User: The target is ACR.

Target sequence: MRTWRDGDGTLTVDTKSEAEPGARAREVPLRIAASYRARTKGLLGRDGIEGAMMLTPCGSVHTFRMRFPIDVAYLDRKFRVLAVTTMKPGRLGLPRLRARHVVEAEAGAMERWGVRPGVRLELKAASATAP

Starting nanobody, numbered sequentially: QVQLQESGGGLVQAGGSLRLSCTTSGLTFSIDLISWFRQAPGEEREFVGAIRWSGTPIDYADSVKGRFTISRDNAKNTFYLQMNSLKTEDTAVYYCAAVIGFSFGRHNPKFYWGQGTQVTVSS

The predicted pose of the binder on its target:
């Protein structure tokens, strides 16, 4: 069973339903918030984000004290997207019982990346550098 | 064991007012927030507003700011949603929820839901 740790990684969007022939899978820089402290902090104190942040384990979020709107993708344990919502600051999100992970990004980013219900995401943690 | 019971829903003409009630019982643990959500046909439930258990409102959805107010009855375990200047788009089932494990962090809070009360706004 995989155990996630705080750190960096890559989010790859499964684009098998892309309209353009020959389109490559999209790769997005990822931050992984797995510890209680990292999940509690999230994106607080920031004015934006480049790439994405995954909160894991996570099935519900809120945006109180955030400074900018975000897109939120709820993922099941197999990283299939259950729902995508855009949340302004100061909102309490609807909990998703099947969700095991949440991915957050700048508002509008999920649409640009093709992240929508039914899509499968690939999340890879960065490897440690060899000495 | 926490039970919530909504009441006060009904049919009202646009521009009118309604007050919904949410009575809490079975309190065996601390509740952080009481929140109101609503669900129109074919839509997911959406956030309306929240109030701390202490009686301090936190925020409201943009679509209801200035028209809706959440308050607490200090003498009873009852919370109110006062809805003024109602519009047809406010038609929905309104739910109250008790929220625990809420903090300013992003932790996964737990929700205990009432059964809902229908509000229908006619033009």

The structures and binding outcomes here are all computed predictions, not measurements.

Is complex formation predicted to be favoured or disfavoured by F104N?

Model: Neither; it is about the same. In the binder's CDR3, F104 packs against target R65, while the smaller, polar N104 only grazes target Y36 and T40. The ring seems dispensable, but the starting design stays.

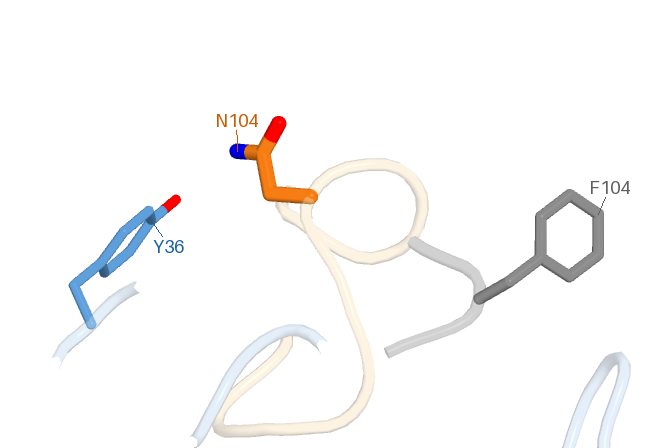
F104N near target Y36, with the old binder overlaid on the new pose; old side chains are gray, new ones orange and target residues blue. Dashes in these pictures mark polar contacts in a single prediction; only those that persist from model to model count as bonds in the text.

User: Is predicted binding gained or reduced with H107T/P109I?

Model: Gained. In CDR3, H107 lies against target Y36, whereas T107 meets C58. P109 only brushes target S60, but I109 hydrogen-bonds to it through the backbone and packs against H62. Replacing proline frees a backbone NH, which may help, though neither edit is tested alone. This mutant becomes the best design so far.

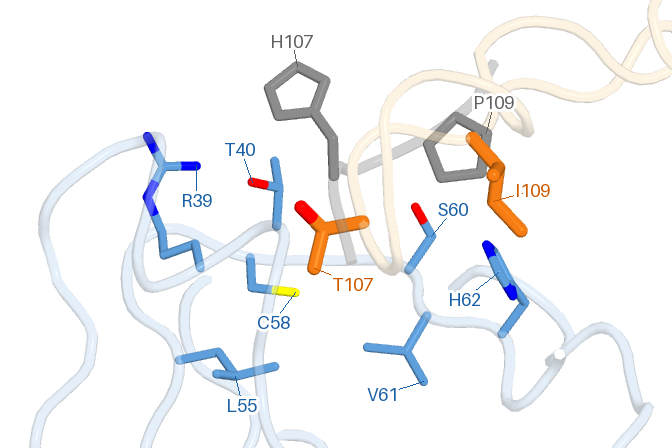
H107T/P109I with target C58, S60 and H62.

User: Tell me plainly whether R52Q/T107W is expected to help or harm binding.

Model: It harms it greatly, and no reliable pose emerges. Binder R52, in CDR2, has no steady target contact to lose, while T107 sits against target C58. Tryptophan may be too bulky there, but either edit could be responsible.

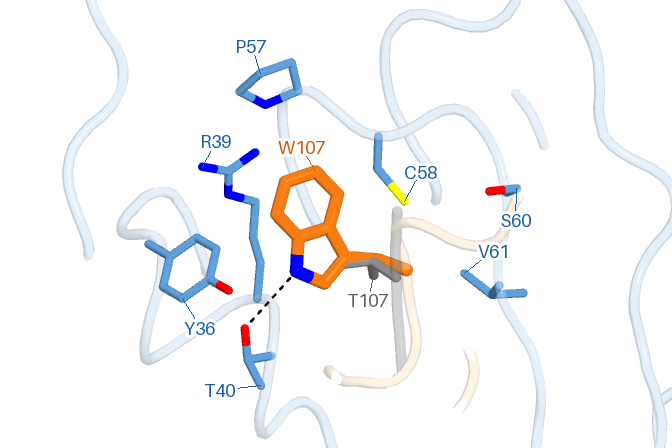
T107W with target Y36, R39 and C58.

User: Predicted gain, loss or no change from L33I/G105V?

Model: Loss. Binder residue 33, in CDR1, shifts from target L92 to F64. V105 keeps glycine's backbone hydrogen bond to target H62, but neighbouring R106 loses its backbone bond to target T40. Valine may restrict the loop's shape, though the two edits' effects can't be separated.

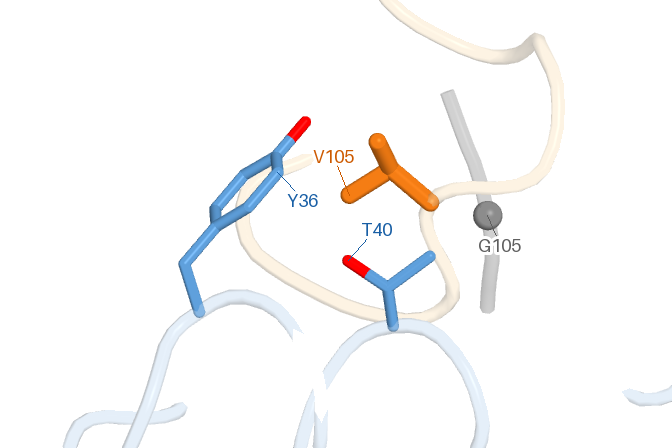
G105V near target Y36 and T40.

User: Say whether F102N hurts or helps modelled binding.

Model: It hurts. The CDR3 ring of F102 packs against target H62, F64 and L92, while asparagine barely reaches H62. Binder L33 and D59 also lose their packing on that patch. A large nonpolar side chain probably holds this area together.

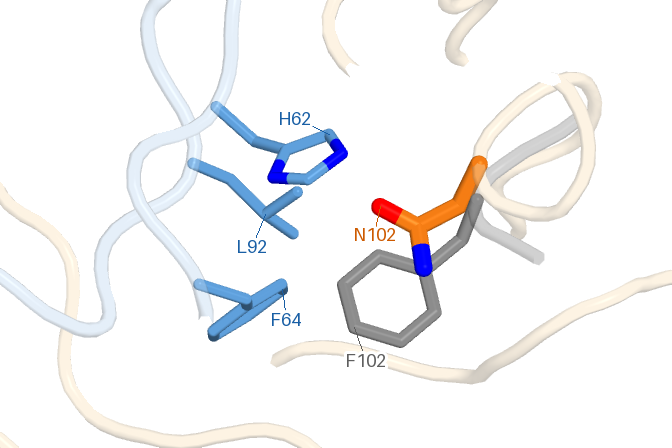
F102N with target H62, F64 and L92.

User: If I109Y were adopted, would it be worth keeping for binding?

Model: No, predicted binding declines. Tyrosine still packs against target H62 and adds hydrogen bonds to the backbone of V61, H62 and G93. However, isoleucine's backbone bond to S60 disappears, as does binder D59's packing on target F64. The larger ring may shift the fit enough to outweigh its new bonds.

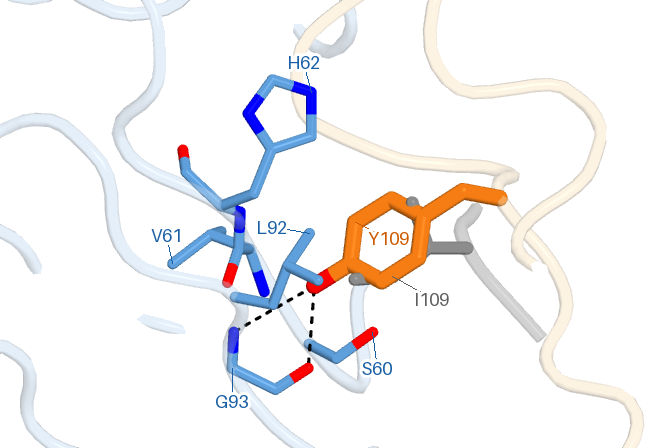
I109Y with target S60, V61, H62 and G93.

User: Does the model favour or disfavour the complex with F104Y?

Model: Neither. In the best design so far, F104 only skims target Y36 and T40, and tyrosine does likewise. Its added hydroxyl finds no steady partner, so F104 stays.

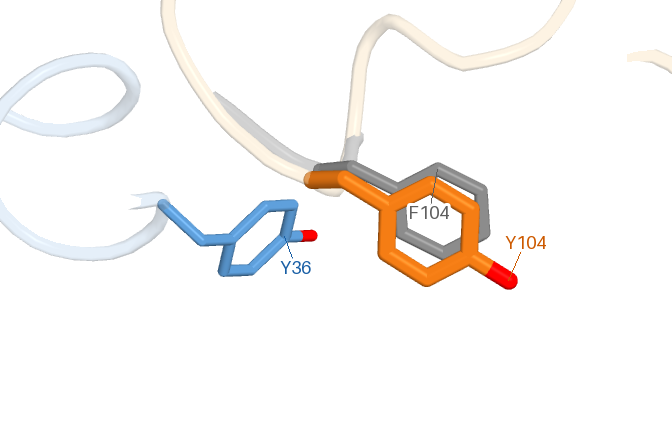
F104Y near target Y36.

User: Is computed binding gained or reduced with F104E/F111L?

Model: Neither; it is about unchanged. Binder E104 turns a glancing contact into a hydrogen bond with target Y36. Further along CDR3, F111 covers target L92 and P95, while leucine reaches only P95. A gain and a loss may cancel, or both may be minor. Neither edit is kept.

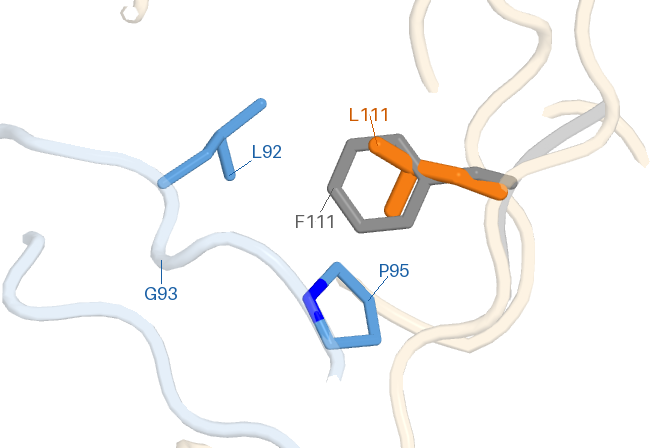
F111L with target L92, G93 and P95.

User: In plain terms, is S103N/F104N predicted to help or harm binding?

Model: It helps, and this mutant is now the best design so far. The contacts don't explain why: binder residue 103 has no steady target contact before or after, and N104 grazes target Y36 and T40 just as phenylalanine does. F104N alone is neutral in the starting design, so S103N or the combination may matter.

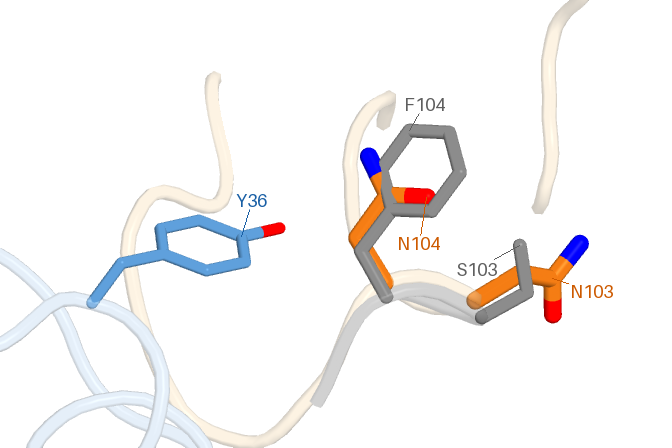
S103N/F104N near target Y36.

User: Gain, loss or no change in predicted binding from L33F/F102L?

Model: A large loss, with no dependable pose. Before the edits, binder L33 and F102 both touch target L92, and F102 also covers H62 and F64. Swapping their side chains preserves the overall greasiness, so the shape at each position probably matters.

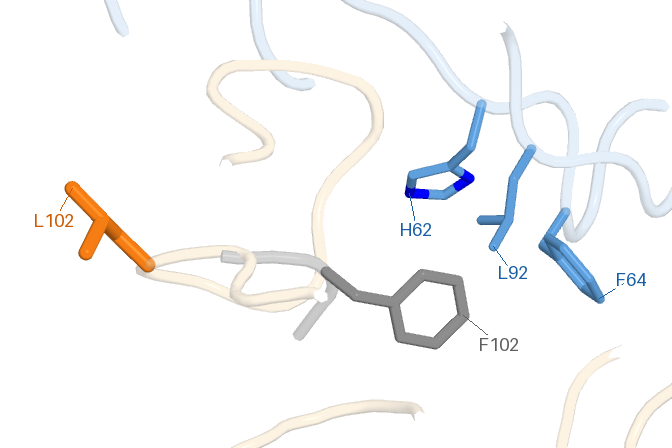
F102L with target H62, F64 and L92, the mutant overlaid on the earlier design's pose.

User: Say whether F102N/F111L is expected to hurt or help binding.

Model: It hurts badly. Binder N102 holds no steady contact where phenylalanine spans target H62, F64 and L92. L111 keeps target P95 but loses L92, and binder L33 leaves L92 too. Binder V99 now touches that leucine, apparently a poor substitute for both rings.

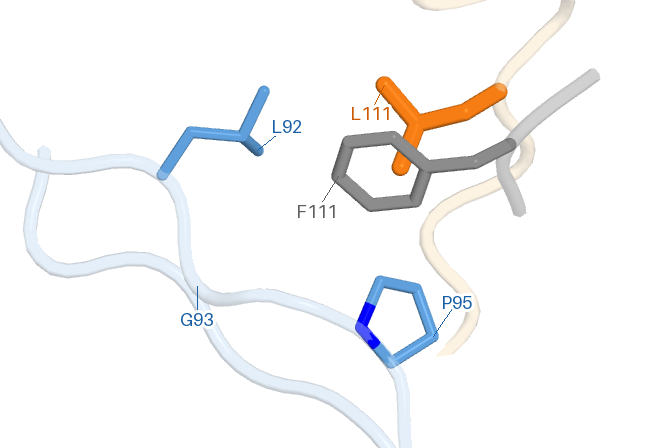
F111L with target L92, G93 and P95.

User: Would F102V/N108M be worth keeping for binding?

Model: No, predicted binding falls sharply. Valine is nonpolar but short, retaining target H62 while losing F64 and L92. In CDR3, N108 shares a backbone hydrogen bond with target S60, whereas M108 only brushes R39 and S60. Binder I109 loses its bond to S60 too, so both packing and loop anchoring seem to suffer.

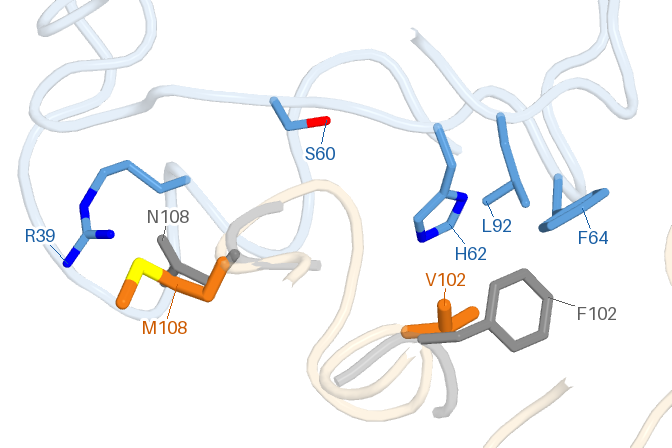
F102V/N108M with target S60, H62, F64 and L92.

User: Is complex formation favoured or disfavoured by R106Q/I109Y in the prediction?

Model: Strongly disfavoured. Binder R106 packs against target L44 and M66 and forms a salt bridge with target E104. Glutamine keeps the backbone bonds to T40 and H62, but loses M66 and offers E104 only a hydrogen bond. Y109 again trades the S60 backbone bond for others. I109Y alone costs less in an earlier design, suggesting that losing arginine adds to the damage.

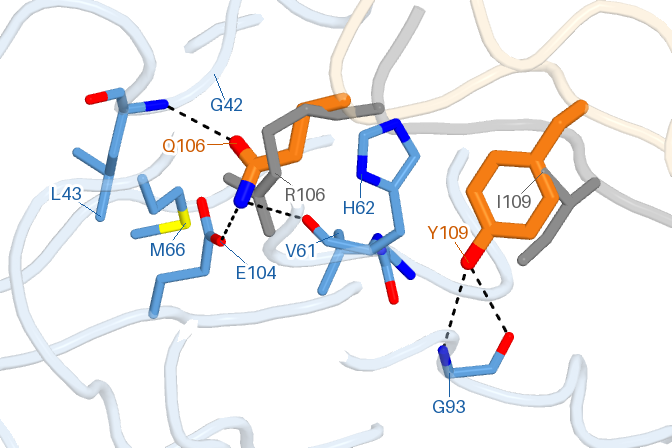
R106Q/I109Y with target V61, H62, M66 and E104.

User: Is modelled binding gained or reduced with I58L?

Model: Gained. Both side chains at this CDR2 position pack against target F64, so the contacts show no clear cause. Leucine branches further from the backbone and may fit the ring better. I58L joins the best design so far.

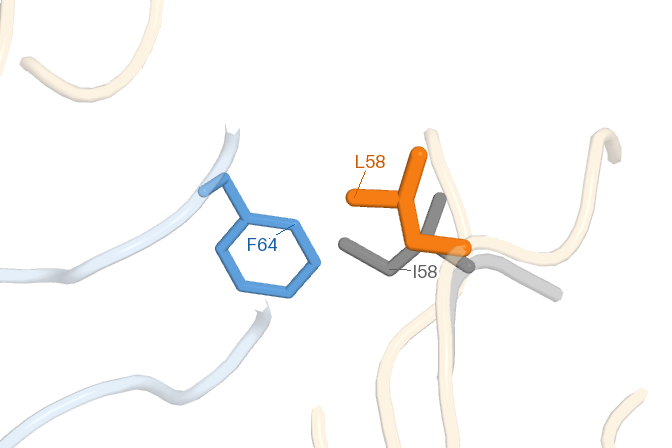
I58L with target F64.

User: Tell me whether N108L/F111L is predicted to help or harm binding.

Model: It harms it. Binder residue 108 goes from lightly touching target R39 and S60 to packing against Y36, while L111 again holds P95 without L92. Since F111L is tolerated alongside F104E, N108L may contribute, but it isn't tested alone.

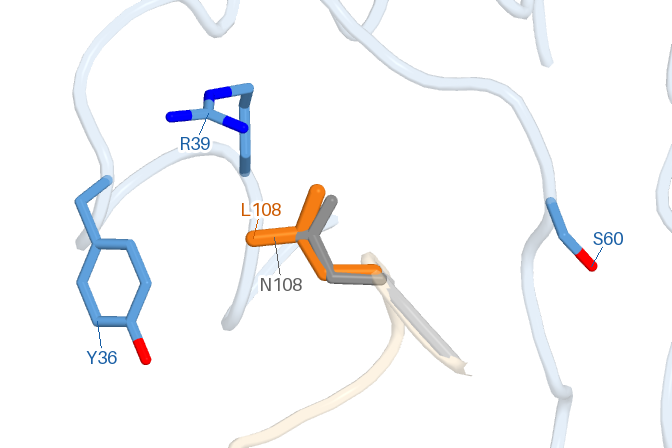
N108L with target Y36, R39 and S60.

User: Expected gain, loss or no change from L58G/F111H?

Model: A large loss. Glycine has no side chain to replace binder L58 against target F64, and neighbouring D59 loses its salt bridge to target R91. The more polar H111 keeps P95 but gives up L92. Uncovering both hydrophobic target residues is a plausible cause.

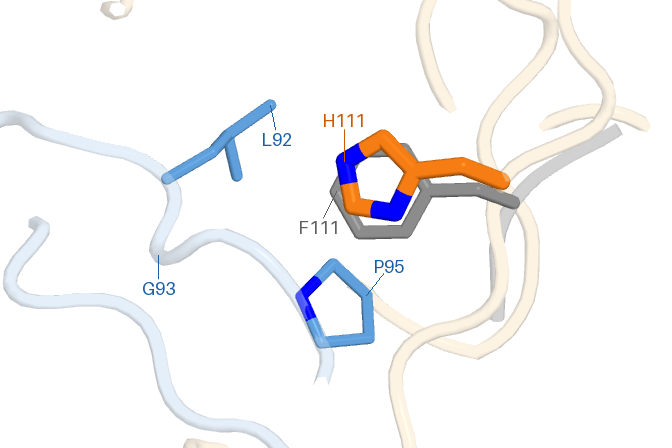
F111H with target L92, G93 and P95.

User: Say whether N104E/R106Q hurts or helps computed binding.

Model: It hurts severely. Binder residue 104 goes from grazing target Y36 and T40 to a backbone hydrogen bond with T40. Q106 retains its backbone bonds, but loses arginine's packing on target L44, H62 and M66 and the salt bridge to target E104. Glutamate at binder position 104 is tolerated in the F104E/F111L mutant, so R106Q is the likelier cause.

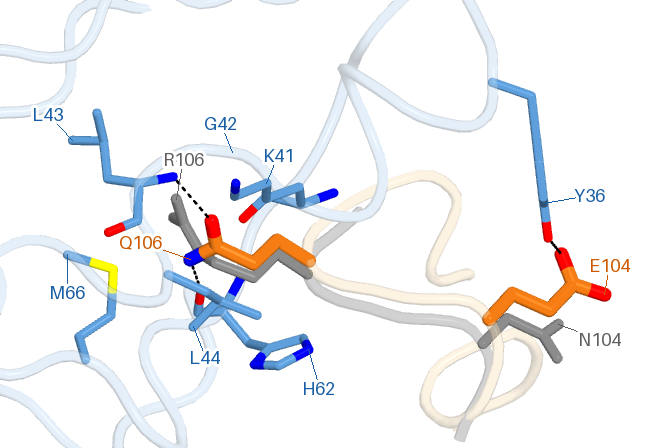
N104E/R106Q with target L43, L44, H62 and M66.

User: Which design is best overall, and what does this target want from a binder?

Model: The best carries I58L/S103N/F104N/H107T/P109I and is predicted to bind far better than the start, with a confidently modelled interface.

Final sequence: QVQLQESGGGLVQAGGSLRLSCTTSGLTFSIDLISWFRQAPGEEREFVGAIRWSGTPLDYADSVKGRFTISRDNAKNTFYLQMNSLKTEDTAVYYCAAVIGFNNGRTNIKFYWGQGTQVTVSS

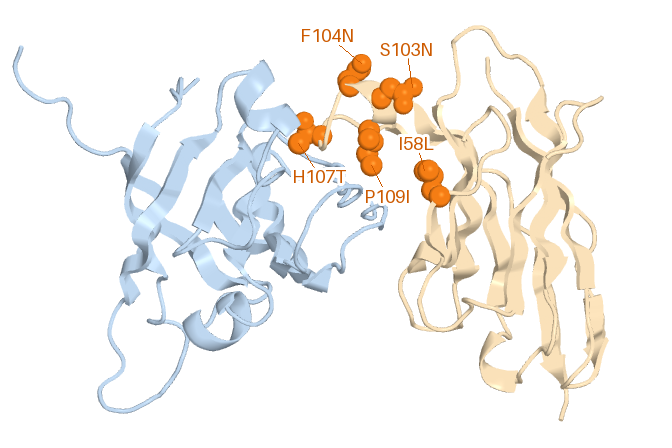
The final complex, with the target pale blue, the binder pale orange and side chains that differ from the start as orange spheres.

The predictions favour nonpolar cover over target F64, L92 and P95: phenylalanine at binder 102, leucine at 33 and 58, and preferably phenylalanine at 111. Framework F37, F47 and W113 extend that cover across target L92 and L94, though they are never varied.

They also favour arginine at binder 106, long enough to pack against target L44 and M66 and charged to pair with target E104. Around it, G105, T107 and I109 fit the target stretch from C58 to H62, partly through backbone hydrogen bonds. The binder's acidic E44, D59 and D62, also unvaried, pair with target R96, R91 and K88.

Binder position 104 accepts aromatic or polar residues, with N103 and N104 favoured as a pair. The predictions argue against smaller side chains at 102, glutamine at 106 and tyrosine at 109. Glycine at 58, valine at 105, tryptophan at 107 and nonpolar replacements at 108 also look best avoided, although each appears only alongside another edit.